The starting design was an 83-residue helical minibinder set against the antitoxin SocA-like Panacea domain-containing protein from a Dysgonomonas species. All structures and binding outcomes described here were computed, not measured.

Target sequence: MCLGMTVNKDLIGNLIIYIVDYCKNISMPLYQTKLIKLLYLIDEESVRQNGTPITWLDYDVWQKGPVPSDIYLSKFPNLNKVNEYVSFEERSKKFLVVKKKEFNDSNFSEVDLEIIDKVLSVYGKKTSDELIEITHKPGSLWSKVVEEKNIKFSHENHTSDESIDFLQLIAADDKFKRFNYWAARECLETNLAL

Starting binder sequence: MSEAKKIIKEIAEFVKENKLHVPINYLNIVIMALKKGDKELLKEAFEFLSIALEEAIKRLAKRDKKKADELQKLFDELKKEIQ

Backbone model:
Amino acid sequence: MCLGMTVNKDLIGNLIIYIVDYCKNISMPLYQTKLIKLLYLIDEESVRQNGTPITWLDYDVWQKGPVPSDIYLSKFPNLNKVNEYVSFEERSKKFLVVKKKEFNDSNFSEVDLEIIDKVLSVYGKKTSDELIEITHKPGSLWSKVVEEKNIKFSHENHTSDESIDFLQLIAADDKFKRFNYWAARECLETNLAL
Amino acid sequence: MSEAKKIIKEIAEFVKENKLHVPINYLNIVIMALKKGDKELLKEAFEFLSIALEEAIKRLAKRDKKKADELQKLFDELKKEIQ
């Protein structure tokens, strides 16, 4: 239930700061619409490699791809759960991501950072529209949900109540990834933490 | 149980401080299995934790043998308490 922002705000906030710093180093502004796709792609890659996402954000199936509603609050962009770490500043009808703190790596293993860097190297220079197209490809988790649930988007309906299921990326016979996914879910659901 | 939990906390701190790729959730599941007396879960969780720790020690040894030896000590202590 509470897998998203309430589980580890410090991790998610610092990941966003890391992405902001990356975009600054390549001289590209980071807008909220691009940020949320990069977060999704980072979590997707972590599941493919390790069986678990990094953030544990819930991603809703919307017309323009997976959206972490705990981060993306279109009417009140700065009432998000990571406002201690970043703000979303309006610039020409878009929201620029502005960091409030310096990056702290305490939540990330070396492999986590390798995954994040890989995703940013592949996708970091792409536009928000290009990233949306990637999440819409046949065989993607997004397209599977849209097809299976018969979701109909329109000019008047851009959202849905359906969510991305990362477990579908893990082969049924992959004992390590399946146990890793189960163990993480069990700890979050039972509130077991060190 | 008390000794195993203490060692697990030390391993968790070591993993975090050294950015190791060891799922902290395996450590939590081992604690839960010990509390419940669930021997089957304990065996499975400790097997996966052991594999993760062994890989982390090998990777760490390539860049800091002294720290890899420290983690090996903690792992050996945990084995004694669990097995």

The binder's second and third helices lay against the target's C-terminal helix and tail. Binder Y26, E44, A45 and F48 gathered around target F179, binder N25 and I29 met target A183 and C187, and binder N28 reached the tail, L192 to L194. At a second, largely acidic patch, the binder loop carrying K19 and H21 touched target N50, D105 and S109 to V111, while binder R59 and R63 formed salt bridges nearby. This design was the first running best.

## Trial 1: Y26R and F48L

Predicted binding with Y26R and F48L held about level. In helix 2, binder Y26 had rested against target F179, N180 and A183, whereas arginine found no lasting partner. In helix 3, binder F48 had covered target K175, F176 and F179, whereas leucine reached only F176. The binder also adopted a different pose, so the tie said little about either position in the original one. Neither replacement was kept.

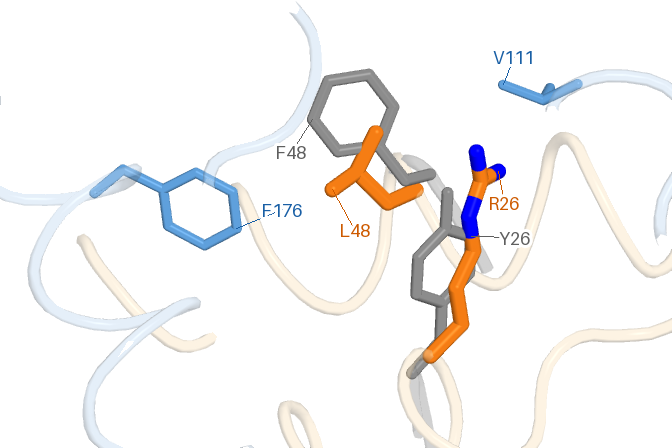
F48L and Y26R near target V111 and F176, with the old binder laid onto the new pose; old side chains are gray, new ones orange and target residues blue. These views use one predicted model apiece and draw its polar contacts as dashes; the text goes by what most predictions agree on, which may be fewer bonds.

## Trial 2: H21K

H21K diminished predicted affinity versus the running best and was dropped. The binder's loop histidine had hydrogen-bonded to target N50 and leaned against V111. With lysine, the binder could not be placed reliably. A compact polar ring probably suited this spot better than a long, flexible, charged chain.

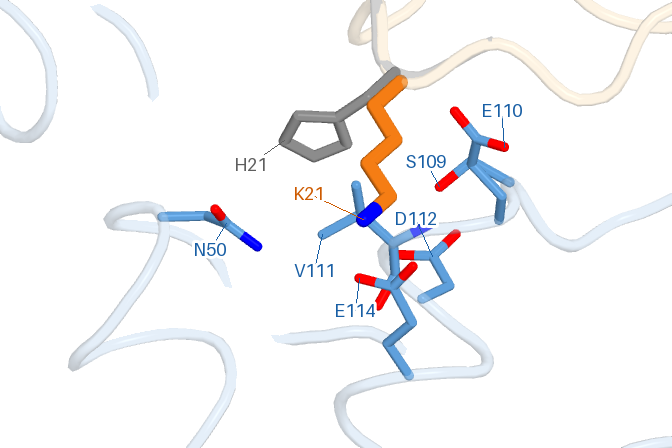
H21K laid onto the earlier design's pose, with target N50, S109, E110, V111, D112 and E114.

## Trial 3: A12L and P23A

Under A12L and P23A, predicted affinity moved downward. Binder A12 in helix 1 had only grazed target L194, as binder P23 in the loop had target N180. The variant's placement was uncertain. Leucine may have crowded its surroundings, or losing proline may have loosened the loop, but the effects could not be separated. Both were discarded.

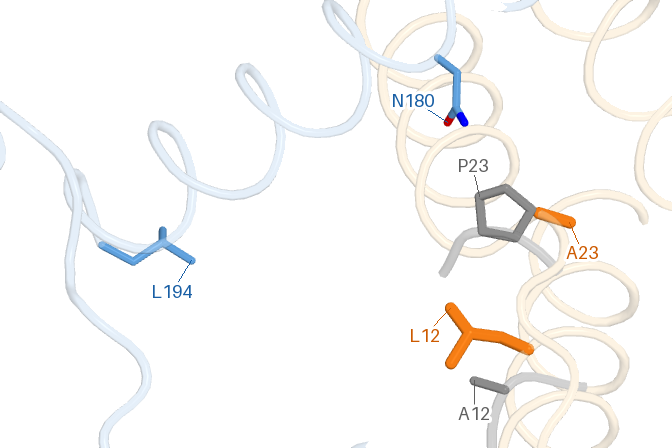
A12L and P23A with target N180 and L194.

## Trial 4: K80A

K80A was affinity-neutral in the prediction and was not kept. Neither lysine nor alanine at this helix 4 position made steady contact with the target, which fitted the tie. Elsewhere, binder H21 gained a hydrogen bond to target S109, without evident benefit.

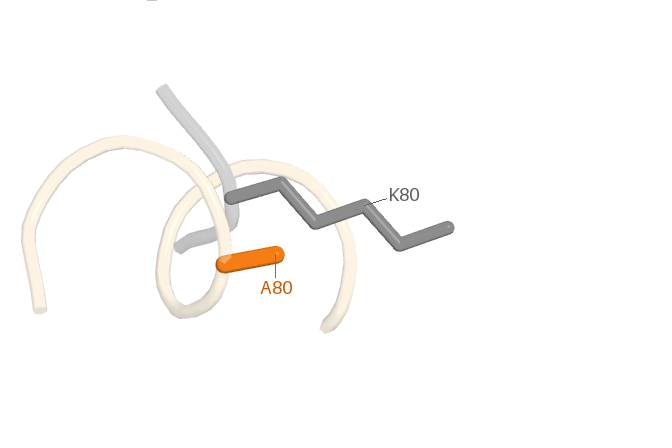
K80A, with no target residue close enough to be drawn.

## Trial 5: R63Y

When R63Y was made, predicted binding went down. Binder R63 in helix 3 had formed a salt bridge with target E110, and the tyrosine variant had no dependable pose. A neutral ring cannot complement a carboxylate's charge, so the lost pairing was a likely cause. Arginine stayed.

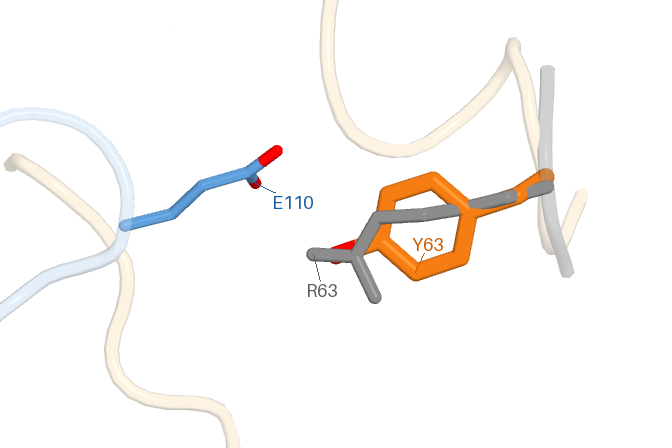
R63Y with target E110.

## Trial 6: R59A

The model suggested that R59A left affinity about where it was. Binder R59, a helical turn from R63, had made salt bridges with target E110 and E114, and alanine reached neither. Those bridges apparently added little, perhaps because exposed charges give up favorable interactions with water in order to pair. The running best was unchanged.

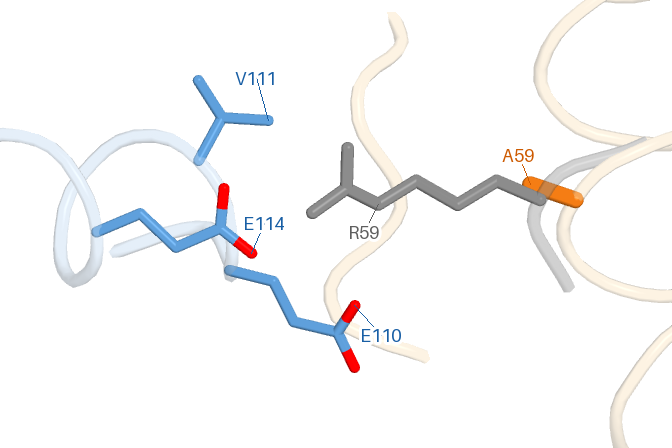
R59A with target E110, V111 and E114.

## Trial 7: K19T

Predicted binding with K19T worsened, and lysine stayed. This binder loop residue had lain against target D105 and S109, forming a salt bridge with D105 and a backbone-to-backbone hydrogen bond with E110. Threonine left the binder without a trustworthy placement. Being short, uncharged and branched near the backbone, it probably forfeited the salt bridge and may have altered the loop's shape.

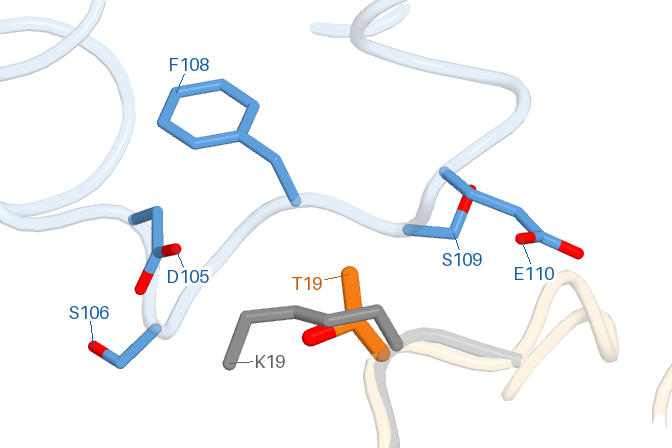
K19T laid onto the earlier design's pose, with target D105, S106, F108, S109 and E110.

## Trial 8: R59S

R59S retained roughly the predicted affinity of the running best and was not adopted. Like alanine, serine gave up the salt bridges to target E110 and E114 and found no steady substitute. The agreement between the two small side chains strengthened the inference that binder R59 was dispensable.

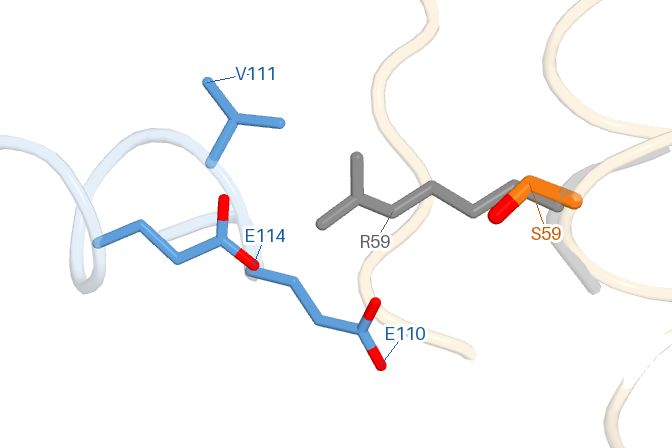
R59S with target E110, V111 and E114.

## Trial 9: N28G and E44R

Under N28G and E44R, computed affinity fell, and neither was kept. Binder N28 in helix 2 had touched target C187 and L192 to L194, hydrogen-bonding to the L194 backbone, while binder E44 in helix 3 had flanked target F179. No reliable pose emerged. Glycine removes the side chain and tends to destabilize helices, and arginine reversed a charge, so either could have been responsible.

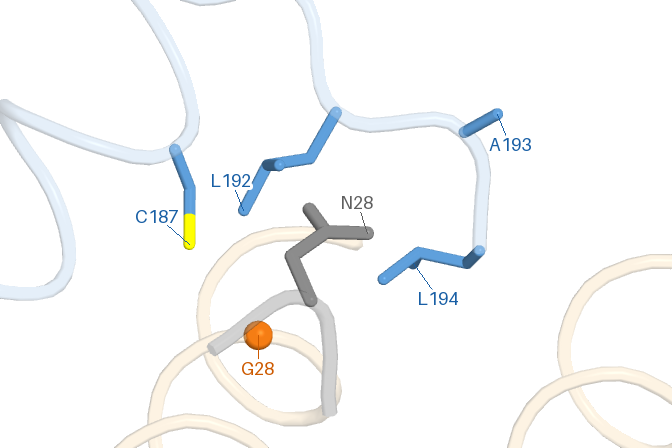
N28G with target C187, L192, A193 and L194.

## Trial 10: K19R and Y26L

Together, K19R and Y26L were predicted to enhance affinity, and both entered the running best. Binder R19 preserved lysine's contacts, including the salt bridge to target D105 and the backbone hydrogen bond to E110. Binder L26 kept target F179 but gave up tyrosine's contacts with N180 and A183.

Elsewhere, binder H21 gained contact and a hydrogen bond with target S109, binder L41 reached target F179, and binder I24 and L27 left target L194. The smaller leucine may have let the interface settle differently, though this trial alone could not credit either replacement.

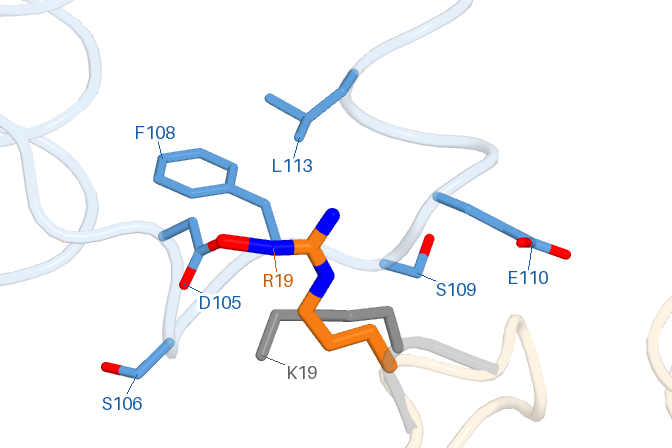
K19R with target D105, S106, F108, S109, E110 and L113.

## Trial 11: N28K

With N28K, predicted binding went up sharply, and the replacement was carried forward. In the running best, binder N28 had touched target C187 and L194 and hydrogen-bonded to the L194 backbone. Lysine lay along C187, L192, A193 and L194 and bonded to the L192 backbone instead. Its long hydrocarbon stem plausibly suited this nonpolar tail while delivering an amino group to a backbone carbonyl.

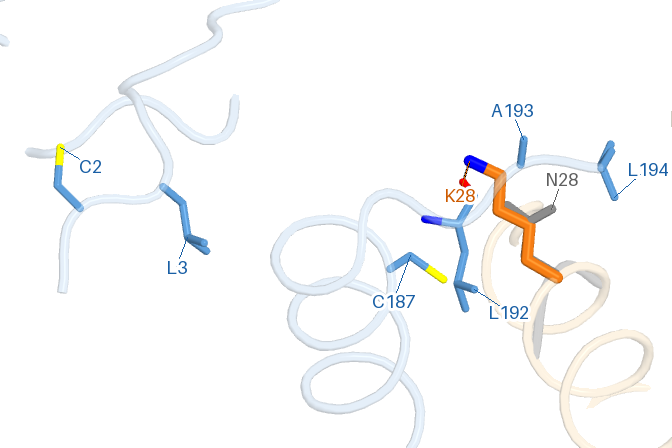
N28K with target C2, L3, C187, L192, A193 and L194.

## Trial 12: I29T

The model suggested that I29T left affinity far lower than before. Binder I29 in helix 2 had nestled among target W182, A183, E186 and C187, while threonine touched only F179. A smaller, more polar side chain probably could not fill this mostly hydrophobic site. New contacts from binder R19 to target D105 and S109, and from binder R59 to target E110, did not compensate. Isoleucine stayed.

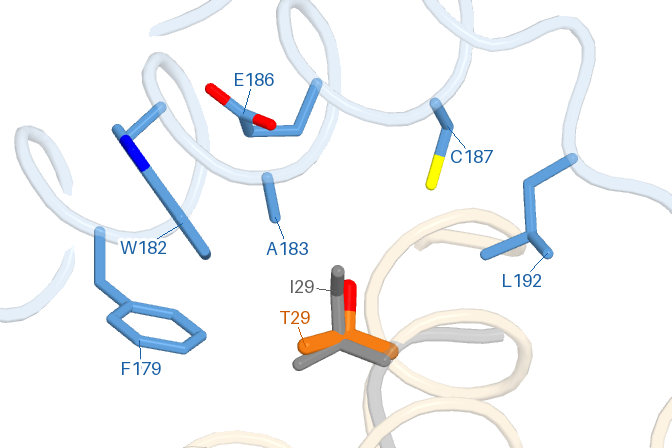
I29T with target F179, W182, A183, E186, C187 and L192.

## Trial 13: F48M

Predicted binding with F48M improved, giving a new running best. Methionine met the same target residues as phenylalanine, K175, F176 and F179, and binder L26 now reached target F176 as well. A flexible nonpolar chain may have fitted the target's aromatic rings better than a rigid ring had, leaving room for the neighboring leucine.

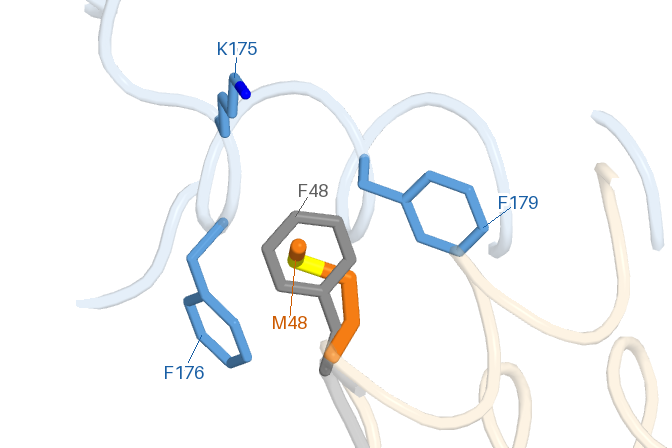
F48M with target K175, F176 and F179.

## Trial 14: R19K

R19K retained about the same predicted affinity, so arginine remained. Both residues made the salt bridge to target D105 and the backbone hydrogen bond to E110; lysine also touched S109 and hydrogen-bonded to the D105 backbone. Either long, positive side chain seemed to serve. This hinted that Y26L had driven the gain in trial 10, although the binder had changed since then.

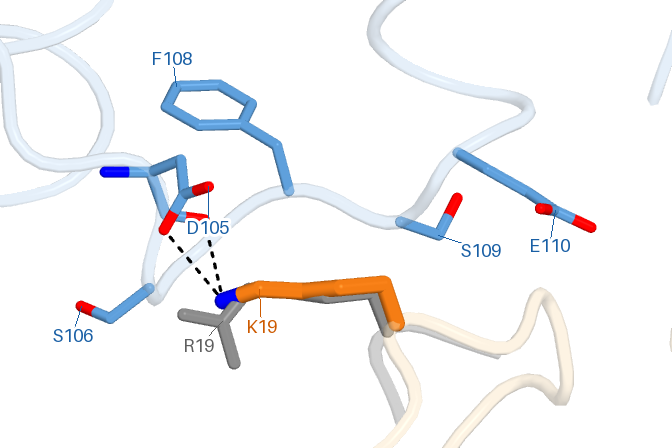
R19K with target D105, S106, F108, S109 and E110.

## Trial 15: M48Y

Under M48Y, predicted affinity moved downward, and methionine stayed. Tyrosine still met target K175, F176 and F179, but binder H21, P23 and L26 lost their packing against target S109, N180 and F176, respectively. The bulky ring may have nudged the surfaces apart, consistent with the earlier preference for methionine over phenylalanine.

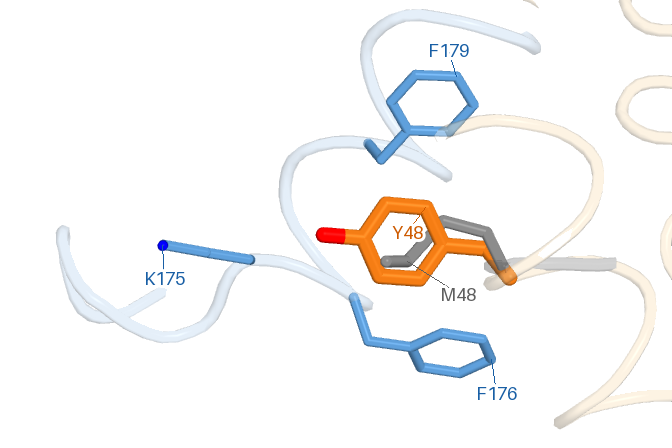
M48Y with target K175, F176 and F179.

## Trial 16: V22I

V22I was affinity-reducing in the prediction and was set aside. Neither side chain at this binder loop position steadily touched the target, although binder L26 lost contact with target F176. The contacts did not clearly explain the decline.

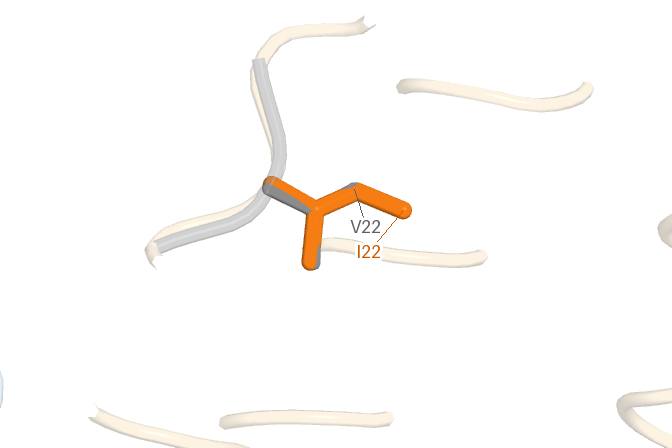
V22I, with no target residue near enough to be shown.

## Trial 17: M48R

When M48R was made, predicted binding went down steeply. Arginine kept target F176 and F179 but lost K175, and binder H21, P23 and N25 no longer rested against target N50, N180 and A183, respectively. A positive charge was probably unwelcome on a hydrophobic patch beside a target lysine. The running best kept methionine.

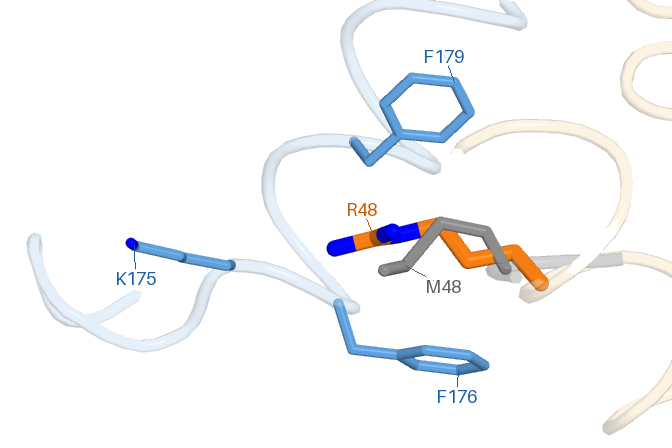
M48R with target K175, F176 and F179.

## Trial 18: N25A

The model suggested that N25A left affinity about where it was, and it was not adopted. Alanine in helix 2 touched target A183, A184 and C187 just as asparagine had, implying that the amide was unnecessary. Binder P23 lost target N180 and binder L26 lost target F176 without evident cost, a caution against blaming earlier declines on those contacts alone.

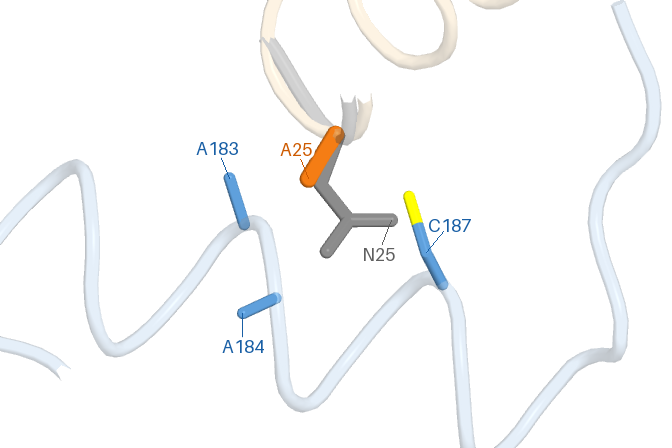
N25A with target A183, A184 and C187.

## The final design

The overall best design came from trial 13 and carried K19R, Y26L, N28K and F48M. It was predicted to bind far better than the starting design, and its interface was modelled with confidence.

Final binder sequence: MSEAKKIIKEIAEFVKENRLHVPINLLKIVIMALKKGDKELLKEAFEMLSIALEEAIKRLAKRDKKKADELQKLFDELKKEIQ

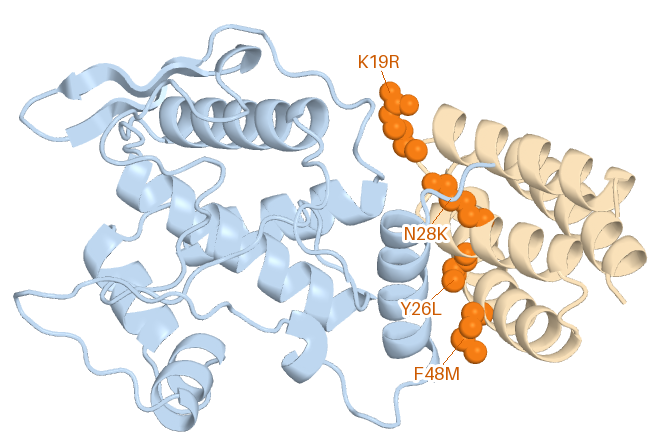
The whole final complex, with the target pale blue, the binder pale orange and the side chains that differ from the start as orange spheres.

## What the target wanted

Along the target's C-terminal helix, the predictions favored well-fitted nonpolar side chains: isoleucine at binder position 29 against target W182, A183 and C187, and methionine at 48 against target F176 and F179. Leucine at 26 probably helped there too, although it was never tested alone. At the target's tail, they strongly favored lysine at binder position 28, which combined a nonpolar stem with a hydrogen bond to the backbone.

At the acidic patch, the predictions favored lysine or arginine at binder position 19 for target D105, histidine at 21 for target N50 and S109, and arginine at 63 for target E110. Binder positions 25, 59 and 80 tolerated small side chains.

The replacements to avoid most, by these predictions, were small, polar threonine at 29 and charged arginine at 48. Tyrosine at 48 or 63 was also disfavored, as were threonine at 19, lysine at 21 and even the conservative isoleucine at 22 in the binder's loop.